Side-chain requirements for a nanobody against Colwellia nickel superoxide dismutase

A surface rich in threonine, glutamine and lysine poses a difficult chemical problem: its polar groups are already well served by water, so a binder must replace the hydrogen bonds it displaces while covering what nonpolar surface there is. The site considered here, on the nickel superoxide dismutase of Colwellia, is such a patch of helices and loops. All structures and outcomes are computed, and each verdict reflects a modelled interface rather than an experiment.

Target sequence: MLYNIIAKLDKKLHFPVVMAHCDIPCKIYDPINAQISALTIIRMVDLLNELKAKASLTLDDQAQFIRLVNQKESHGIKVKEEIGVIWGDYIKTTQLTLYPELHTLVHNIMLASSQAKQHISRESAQTLLQQVNRFAEIFWATKQVTTFTAICPYPPAEPVIYPNLQA

Starting nanobody: EVQLQESGGGLVQAGGSLRLSCAASGSSVSLNDFGWYRQAPGKQREVVAVIGAGGLIRYVDSVKGRFTISRDNAKNTVYLQMNSLKPEDTAVYYCNVNDTRYGGYEEWGKGTLVTVSS

Predicted complex (target, then binder):
């Protein structure tokens, strides 16, 4: 009796799945969200290292540490999700032949994202960004868009591949 | 919706030549990534040659120097010139197109049979 009431309430309290990316074939693909997420991981590492450098941590500092770790981990998941959507939905058979390194690159991004999630390591987060940047370069190449490297004009001020859309 | 029409297959003696054509039609396609793939009886489909919209070309090693892929962008047509044909080139040849301008899209042709007799 009580179990059935709880199960019924649980079903009613389930929210609809929020569609963050096109379950409906919107055909909108851009590596920028993966790049921003990798940059966010580097920024979280920098802020975590600032907290670690303090002689003692207040309760507010400890709460901030937890928030930074949670954000770092959630953005690692987001990198995997964003790369997986482009690789799985946008990239097709002939593009895989043109860029034979793509499967290995995507797999390495998944591994690097897991490392960046699990460790407070700027080196691991920068490795992830470098691989995501290479994926972005390939993506834009499939659209015949040239790219350039620039330091992003915000923290963590790291090299990012940008599309040359001005023409 | 992209549609593909392959032509140029047939029977040829070893050492001979054939030219395959793949015409793509559809309002969304003017420049695309194209490929020729082949499937021999009882075997998996394998790549033969591909040409990217930006001009990058790749061949499988077994056809290098014998086959040439080319493209006429105005016609959305891709050609495969096959020279010095060997019995092991016998297969159904398929054209593939990837439309990457607005969203990843893939179509396959129905195939054209190439038979190379010894």
């Amino acid at each position: 009796m009580l179990y059935n009431i709880i199960a019924k309430l649980d079903k009613k309290l389930h929210f609809p799945v929020v569609m963050a990316h096109c379950d409906i074939p919107c055909k909108i693909y851009d590596p920028i969200n993966a790049q921003i997420s990798a940059l966010t991981i580097i920024r979280m590492v920098d802020l975590l290292n600032e907290l670690k450098a303090k002689a003692s941590l207040t309760l507010d500092d400890q709460a901030q540490f937890i928030r930074l770790v949670n954000q770092k981990e959630s953005h690692g998941i987001k990198v995997k999700e964003e790369i997986g959507v482009i690789w799985g939905d946008y990239i097709k058979t002939t593009q895989l032949t043109l860029y034979p390194e793509l499967h290995t690159l995507v797999h390495n991004i998944m591994l690097a994202s897991s490392q960046a999630k699990q460790h407070i390591s700027r080196e691991s987060a920068q490795t992830l960004l470098q691989q995501v940047n290479r994926f972005a370069e390939i993506f834009w190449a499939t659209k015949q868009v040239t790219t350039f490297t620039a330091i992003c004009p915000y923290p963590p001020a790291e090299p990012v591949i940008y599309p040359n859309l001005q023409a | 919706e992209v549609q593909l029409q392959e032509s140029g297959g047939g029977l040829v003696q070893a050492g001979g030549s054939l030219r395959l054509s793949c015409a793509a039609s559809g309002s969304s396609v003017s420049l695309n990534d194209f490929g020729w793939y082949r499937q021999a009886p009882g075997k998996q489909r394998e790549v033969v040659a591909v040409i990217g919209a930006g001009g990058l070309i790749r061949y499988v090693d077994s056809v290098k120097g014998r086959f040439t892929i080319s493209r006429d962008n105005a016609k959305n047509t891709v050609y495969l010139q096959m020279n010095s044909l060997k019995p092991e080139d016998t297969a159904v040849y398929y054209c593939n197109v990837n439309d990457t301008r607005y969203g990843g899209y893939e179509e396959w042709g129905k195939g054209t049979l190439v038979t190379v007799s010894s």

Residues are numbered sequentially along each chain, without an antibody numbering scheme. In the starting model, the nanobody's framework and binding loops (CDRs) cover target residues Lys92 to Leu98 and reach a second segment at Lys143 and Gln144. Every substitution is in the binder. Each candidate is made from, and compared with, the best design so far, called the reference.

The first candidate combines Ala53→Ser and Gly54→Asn in CDR2, and it comes out ahead in the prediction. Ala53 only rests against target Gln144, whereas Ser53 also hydrogen-bonds to the backbone of target Thr142 and, through its own backbone, to Gln144. Asn54 gains a hydrogen bond to target Tyr99. Both substitutions supply polar partners, so neither can take sole credit. Both enter the reference.

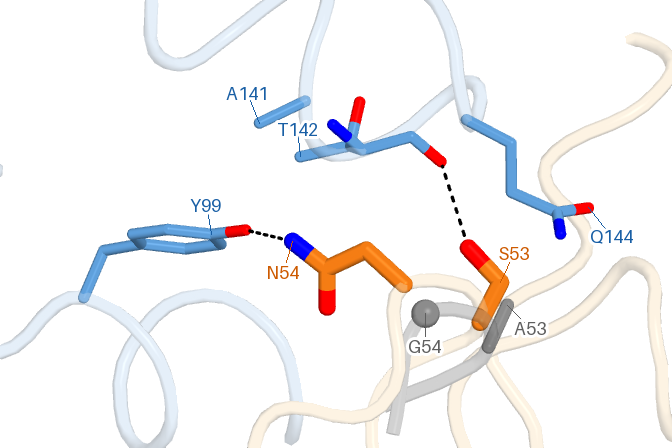
Ala53→Ser and Gly54→Asn near target Tyr99, Thr142 and Gln144, with old side chains in gray, new ones in orange and target residues in blue. Only one of the repeated predictions is pictured each time, with dashes for its possible hydrogen bonds; a bond that most other predictions lack is treated as absent in the text.

Phe34→Val in CDR1 leaves predicted affinity essentially unchanged. Either side chain only grazes target Thr94. Binder Asn32 gains a hydrogen bond to target Gln144 as the Ser53 backbone loses one, and binder Asn98 draws away from Thr94. The shifts may roughly cancel, and Phe34 stays.

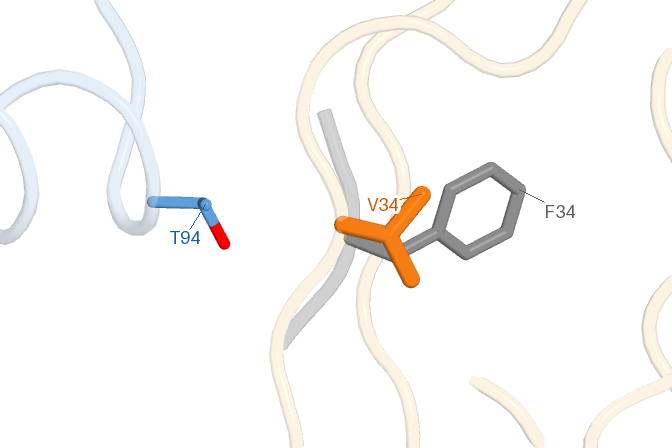
Phe34→Val beside target Thr94.

With Ser53→Ala and Asn98→Asp, predicted affinity decreases. The model cannot place this candidate reliably, so its contacts are unknown. In the reference, Asn98 of CDR3 hydrogen-bonds to the backbone of target Thr94 and Gln95. Aspartate is charged and lacks the amide's hydrogen-bond donor, which may matter here, although the serine hydroxyl is removed at the same time.

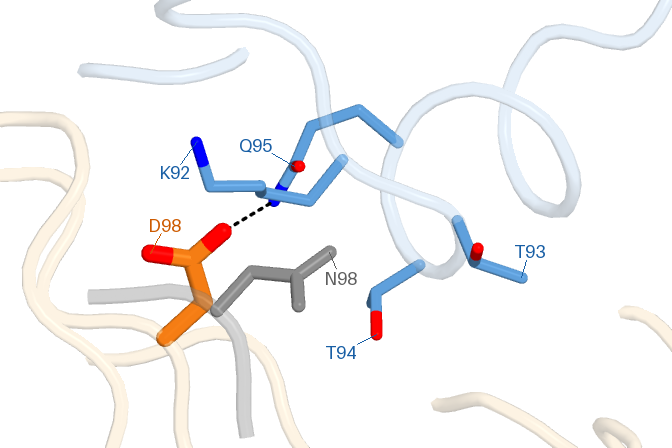
Asn98→Asp with target Lys92, Thr93, Thr94 and Gln95.

The pair Gly35→Lys and Val50→Pro falls far behind in the prediction, with no dependable binding geometry. Gly35 lies close to target Thr94, where a long, charged side chain may not fit. Val50 sits against target Thr94, Thr97 and Leu98, and proline could distort the strand that carries it. Either could be responsible.

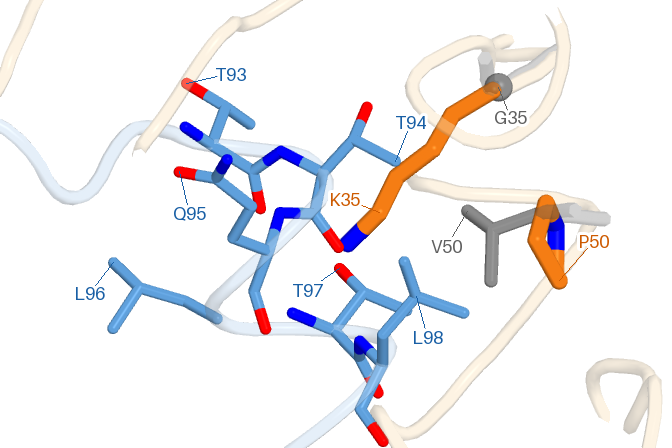
Val50→Pro and Gly35→Lys, laid onto the reference pose near target Thr94, Thr97 and Leu98.

For Asn98→Glu with Tyr102→Trp, the predicted effect is strongly negative, and the placement is again uncertain. Tyr102 only brushes target Lys27 and Tyr29, while Asn98 is closely fitted against target Lys92, Thr94 and Gln95. A longer, charged side chain at position 98 is therefore the likelier cause, though the tryptophan cannot be excluded.

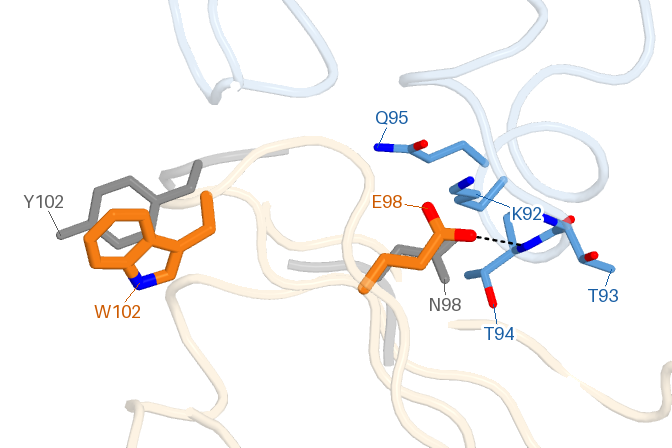
Asn98→Glu and Tyr102→Trp, with target Lys92 through Gln95.

Ser30→Glu makes no appreciable difference to the prediction. Ser30 in CDR1 is at the fringe of target Gln144, and the glutamate makes no consistent contact at all. Its charge probably stays in solvent, and the reference keeps serine.

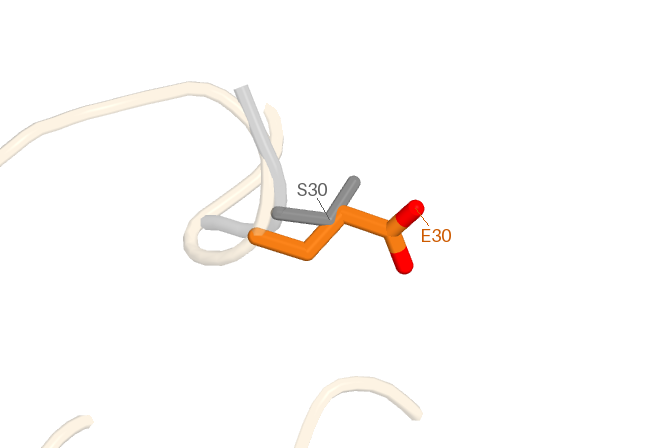
Ser30→Glu, with no target residue close enough to be drawn.

With Val50→Ala, the modelled interface improves. Alanine keeps the contacts with target Thr97 and Leu98 but gives up the one with Thr94, and the backbone hydrogen bond from binder Ser53 to target Gln144 also disappears. These losses do not explain a gain; possibly the branched valine slightly crowds the target helix and a methyl group fits more easily. Ala50 is carried forward.

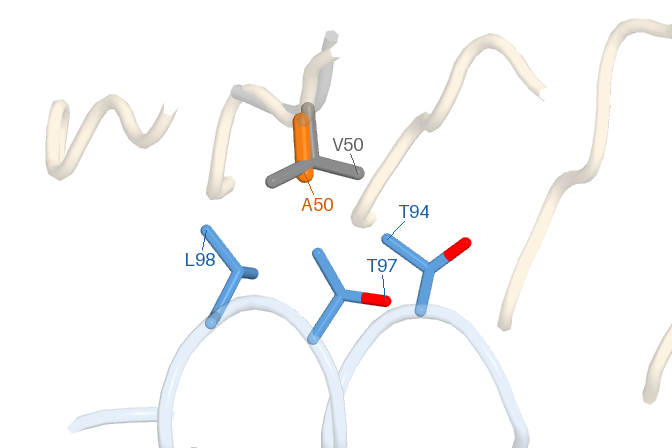
Val50→Ala against target Thr94, Thr97 and Leu98.

The candidate bearing Gly35→Arg and Asp99→Tyr is expected to be a much weaker binder, and no trustworthy arrangement emerges. The original residues only skim target Thr94 and Gln95, respectively. As with lysine, a large cation at position 35 accompanies a severe loss, which suggests little room there, but neither case isolates it.

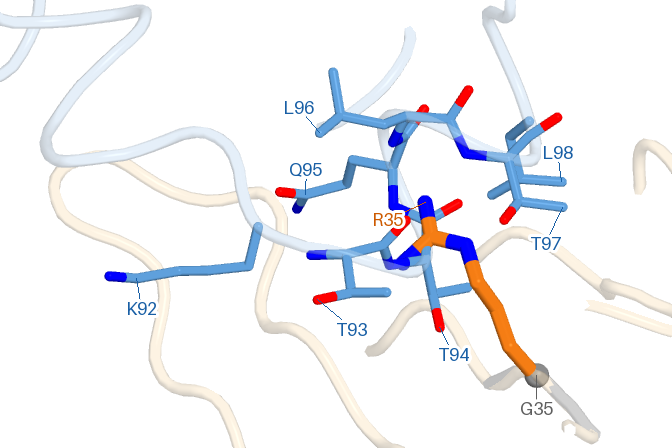
Gly35→Arg, laid onto the reference pose beside target Lys92 through Leu98.

Asn98→Asp together with Glu106→Asp comes out behind in the prediction. Asp98 retains the asparagine's contacts and adds a hydrogen bond to the backbone of target Thr93. The shorter Asp106 stays against target Lys92 but loses glutamate's hydrogen bonds to the Thr93 side chain and backbone. That loss is a plausible cause, though the new charge at position 98 may also carry a cost.

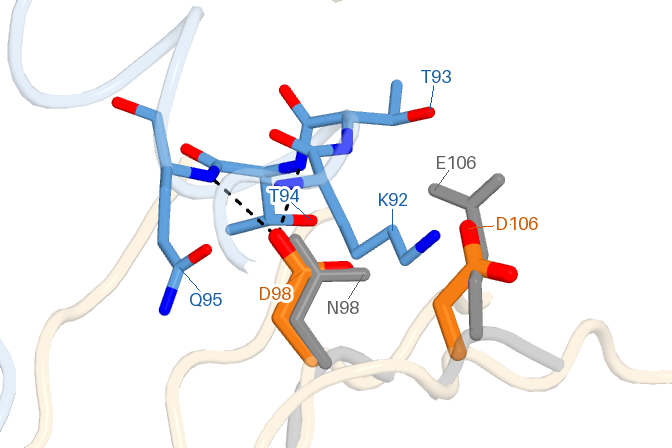
Asn98→Asp and Glu106→Asp with target Lys92 through Gln95.

Leu31→Arg and Arg101→Glu together have a neutral predicted effect. Position 31 remains at the edge of target Gln144. Arg101 hydrogen-bonds to target Lys143 through its backbone, whereas Glu101 makes only slight contact. The opposite charges evidently form no salt bridge, and neither substitution is kept.

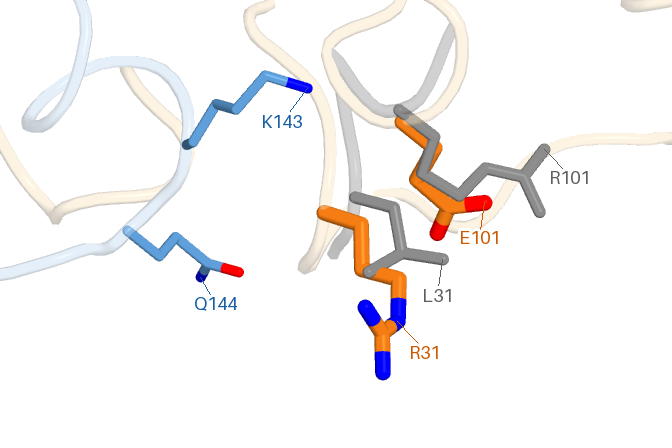
Arg101→Glu and Leu31→Arg near target Lys143 and Gln144.

Predicted affinity decreases with Asn96→Thr in CDR3. Asn96 hydrogen-bonds to target Thr94, which the shorter, branched threonine hardly reaches. Binder Tyr37 and Asn98 also lose hydrogen bonds to Thr94, and new contacts nearby, including one from Tyr37 to the backbone of target Thr93, do not make up the difference. The amide appears to support a polar network around Thr94.

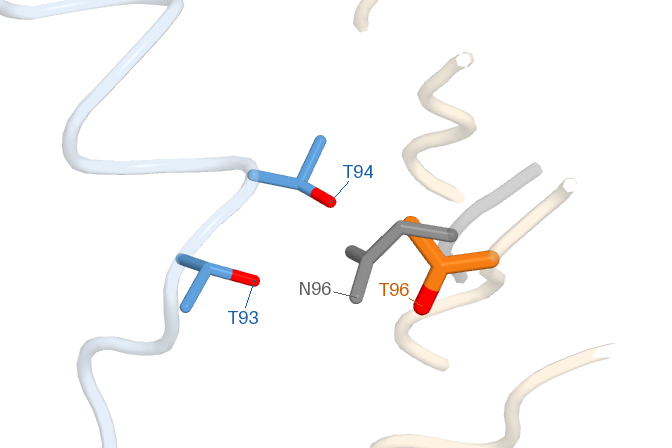
Asn96→Thr beside target Thr93 and Thr94.

After Tyr102→Arg, the prediction holds level. Tyrosine lightly touches target Lys27 and Tyr29, and arginine only Lys27. Elsewhere, binder Ser53 regains its backbone hydrogen bond to target Gln144, while binder Asp33 loosens against Gln95. The aromatic ring seems to contribute little, but with no gain from replacing it, Tyr102 remains.

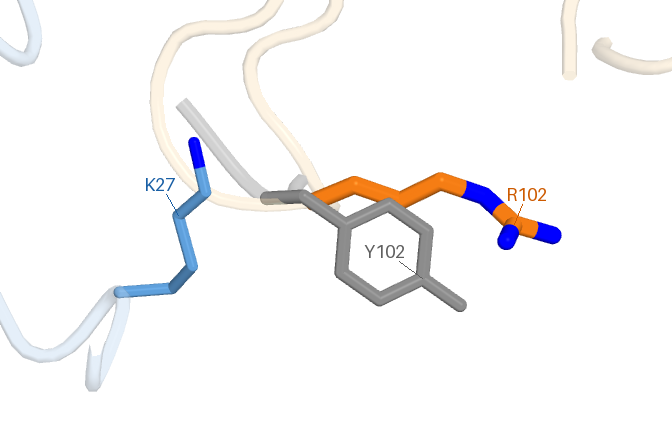
Tyr102→Arg near target Lys27.

Glu106→Asp, now on its own, causes the modelled interface to deteriorate. Aspartate still contacts target Lys92 and hydrogen-bonds to the Thr93 side chain, but it misses the Thr93 backbone. Because the charge is unchanged, reach is the likely issue. This substitution could also account for the earlier loss in combination with Asp98.

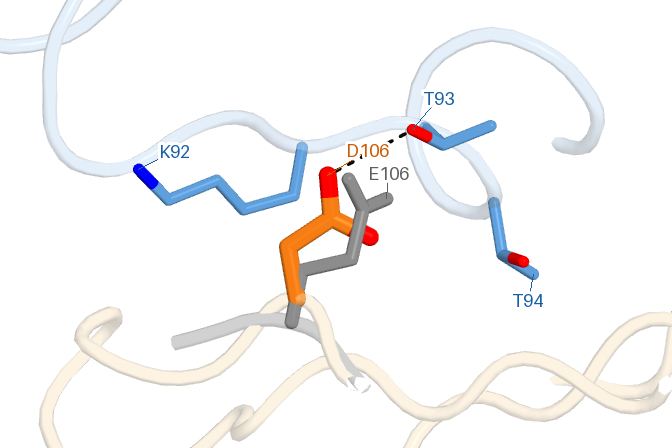
Glu106→Asp with target Lys92, Thr93 and Thr94.

Ser53→Leu with Asn98→Trp lowers predicted affinity sharply and leaves the binding mode unresolved. Leucine puts a larger nonpolar group beside target Gln144, and tryptophan brings a bulky ring to the spot where asparagine hydrogen-bonds to the target backbone at Thr94 and Gln95. Crowding at position 98 is plausible but not separable from the leucine's effect.

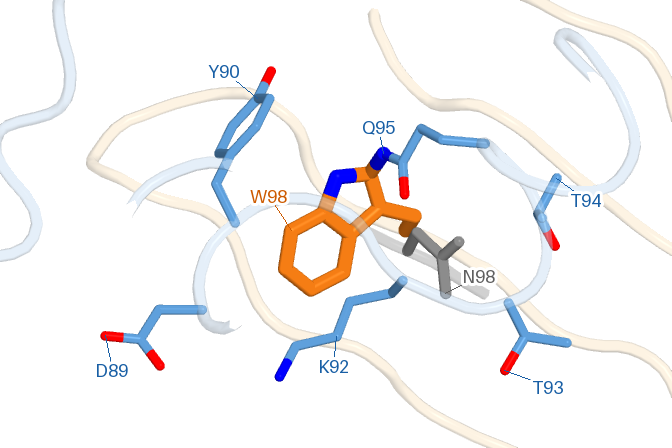
Asn98→Trp among target Asp89, Tyr90 and Lys92 through Gln95.

The combination of Leu56→Tyr and Gly104→Glu finishes far behind in the prediction. Tyr56 covers target Leu98 and Tyr99 as leucine does, but neighboring binder Arg58 loses its hydrogen bond to the Leu98 backbone. Glu104 only grazes target Pro25, Lys27 and Lys92, and loses glycine's slight contact with target Asp89 and Tyr90. Repulsion from Asp89 or displacement by the tyrosine may contribute, but the contacts do not fully explain so large a loss.

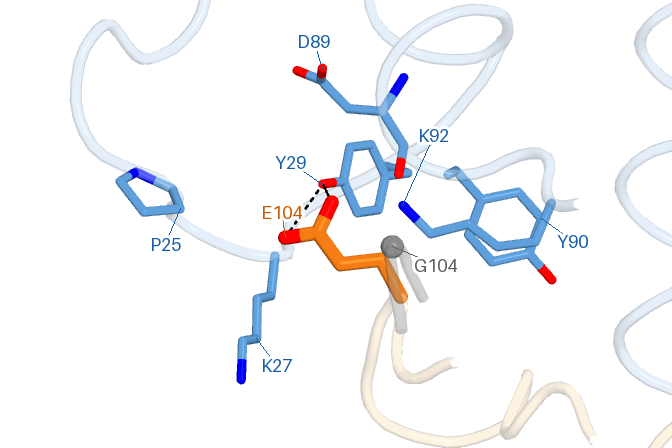
Gly104→Glu near target Pro25, Lys27, Asp89, Tyr90 and Lys92.

Asp33→Ala and Glu106→Gln yield a candidate expected to bind much more weakly, with no reliable docked structure. Alanine cannot reproduce the hydrogen bond from Asp33 in CDR1 to target Gln95. Glutamine keeps the length of Glu106 but removes its negative charge beside target Lys92. Both losses could matter, and their shares are unknown.

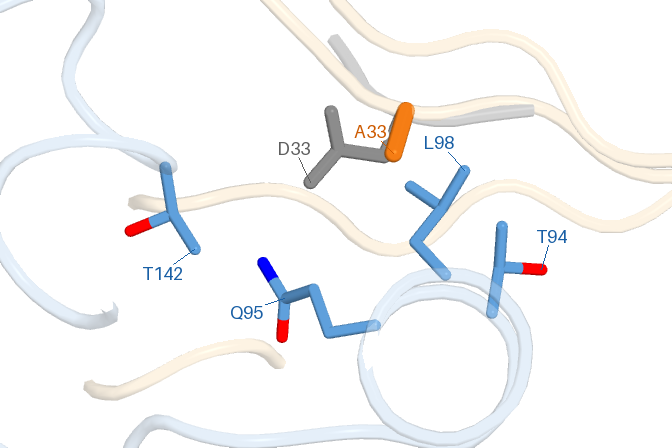
Asp33→Ala, laid onto the reference pose near target Thr94, Gln95, Leu98 and Thr142.

For Ser53→Ala with Gly104→Asn, the predicted effect is positive. Alanine rests against target Gln144 just as serine does in this reference. Where glycine makes only glancing contacts, Asn104 settles against target Tyr90 and Lys92 and hydrogen-bonds to the Tyr90 backbone and to Gln95. Smaller shifts occur elsewhere, including the loss of binder Tyr37's hydrogen bond to target Thr97. The neutral amide is the probable source of the gain, although it is not tested alone. Both substitutions join the reference.

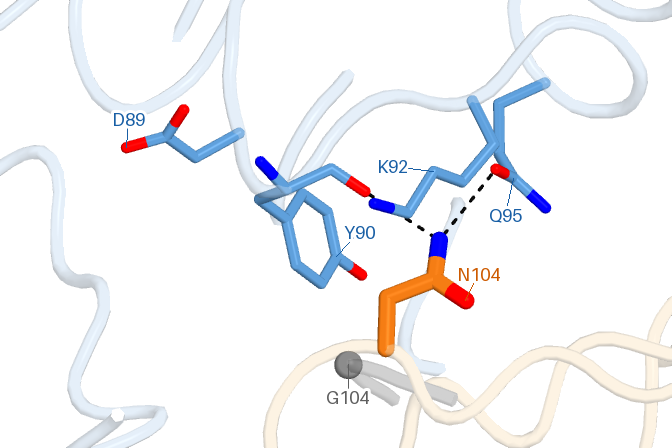
Gly104→Asn with target Asp89, Tyr90, Lys92 and Gln95.

Tyr102→Pro leaves the modelled interface about as good as before. Tyrosine skims target Lys27 and Lys143, and proline only Lys27. As with arginine, the indifference suggests a peripheral loop position, and the substitution is not adopted.

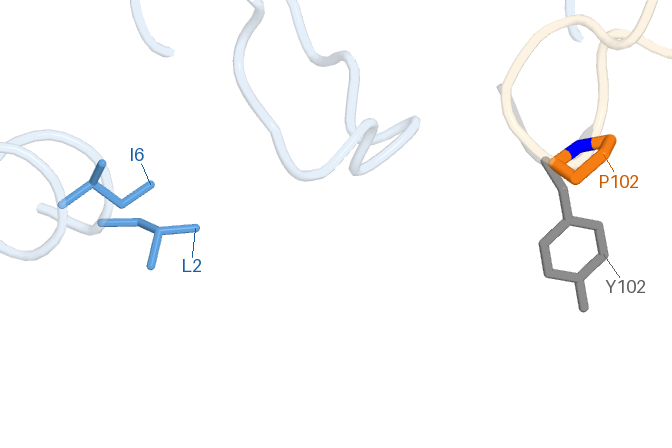
Tyr102→Pro with target Leu2 and Ile6.

The best design overall differs from the start by Val50→Ala, Gly54→Asn and Gly104→Asn, position 53 having returned to alanine. Its interface is modelled with confidence, and it is expected to be a much stronger binder than the starting nanobody.

Final nanobody: EVQLQESGGGLVQAGGSLRLSCAASGSSVSLNDFGWYRQAPGKQREVVAAIGANGLIRYVDSVKGRFTISRDNAKNTVYLQMNSLKPEDTAVYYCNVNDTRYGNYEEWGKGTLVTVSS

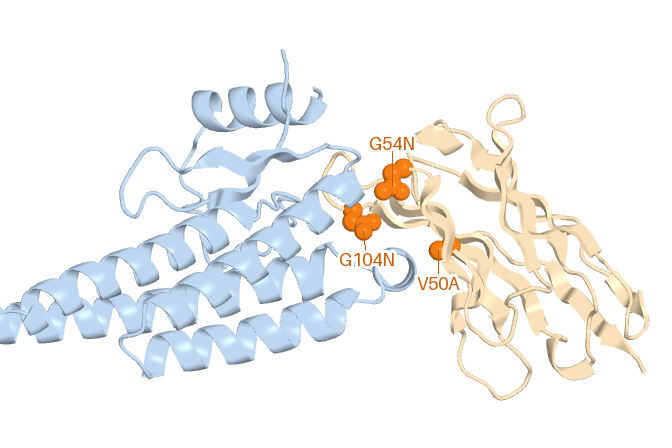
The final complex, with the target in pale blue, the binder in pale orange and side chains that differ from the start as orange spheres.

The predictions favor a binder that meets target Thr94 and Gln95 with compact hydrogen-bonding groups, supplied here by Asp33, Tyr37, Asn96 and Asn98. Further neutral amides appear to extend this surface, with Asn104 reaching target Tyr90 and Gln95, and Asn54 reaching target Tyr99. Target Thr97 and Leu98 take nonpolar contact from binder Val47, Ala50, Leu56 and the arm of Arg58, with alanine preferred to valine at position 50. Glutamate is favored over aspartate at position 106, although it is not among the final model's main contacts. Target Lys143 and Gln144 are held largely through the binder's backbone, and the replacements tried at binder positions 30, 31, 34 and 101 offer no predicted gain, nor do arginine or proline at 102.

The predictions argue against shortening Asn96 or Glu106. Less certainly, because the evidence comes from paired substitutions, they also disfavor large cations at position 35, proline at 50, acidic or bulky residues at 98, glutamate at 104 and removal of the Asp33 carboxylate.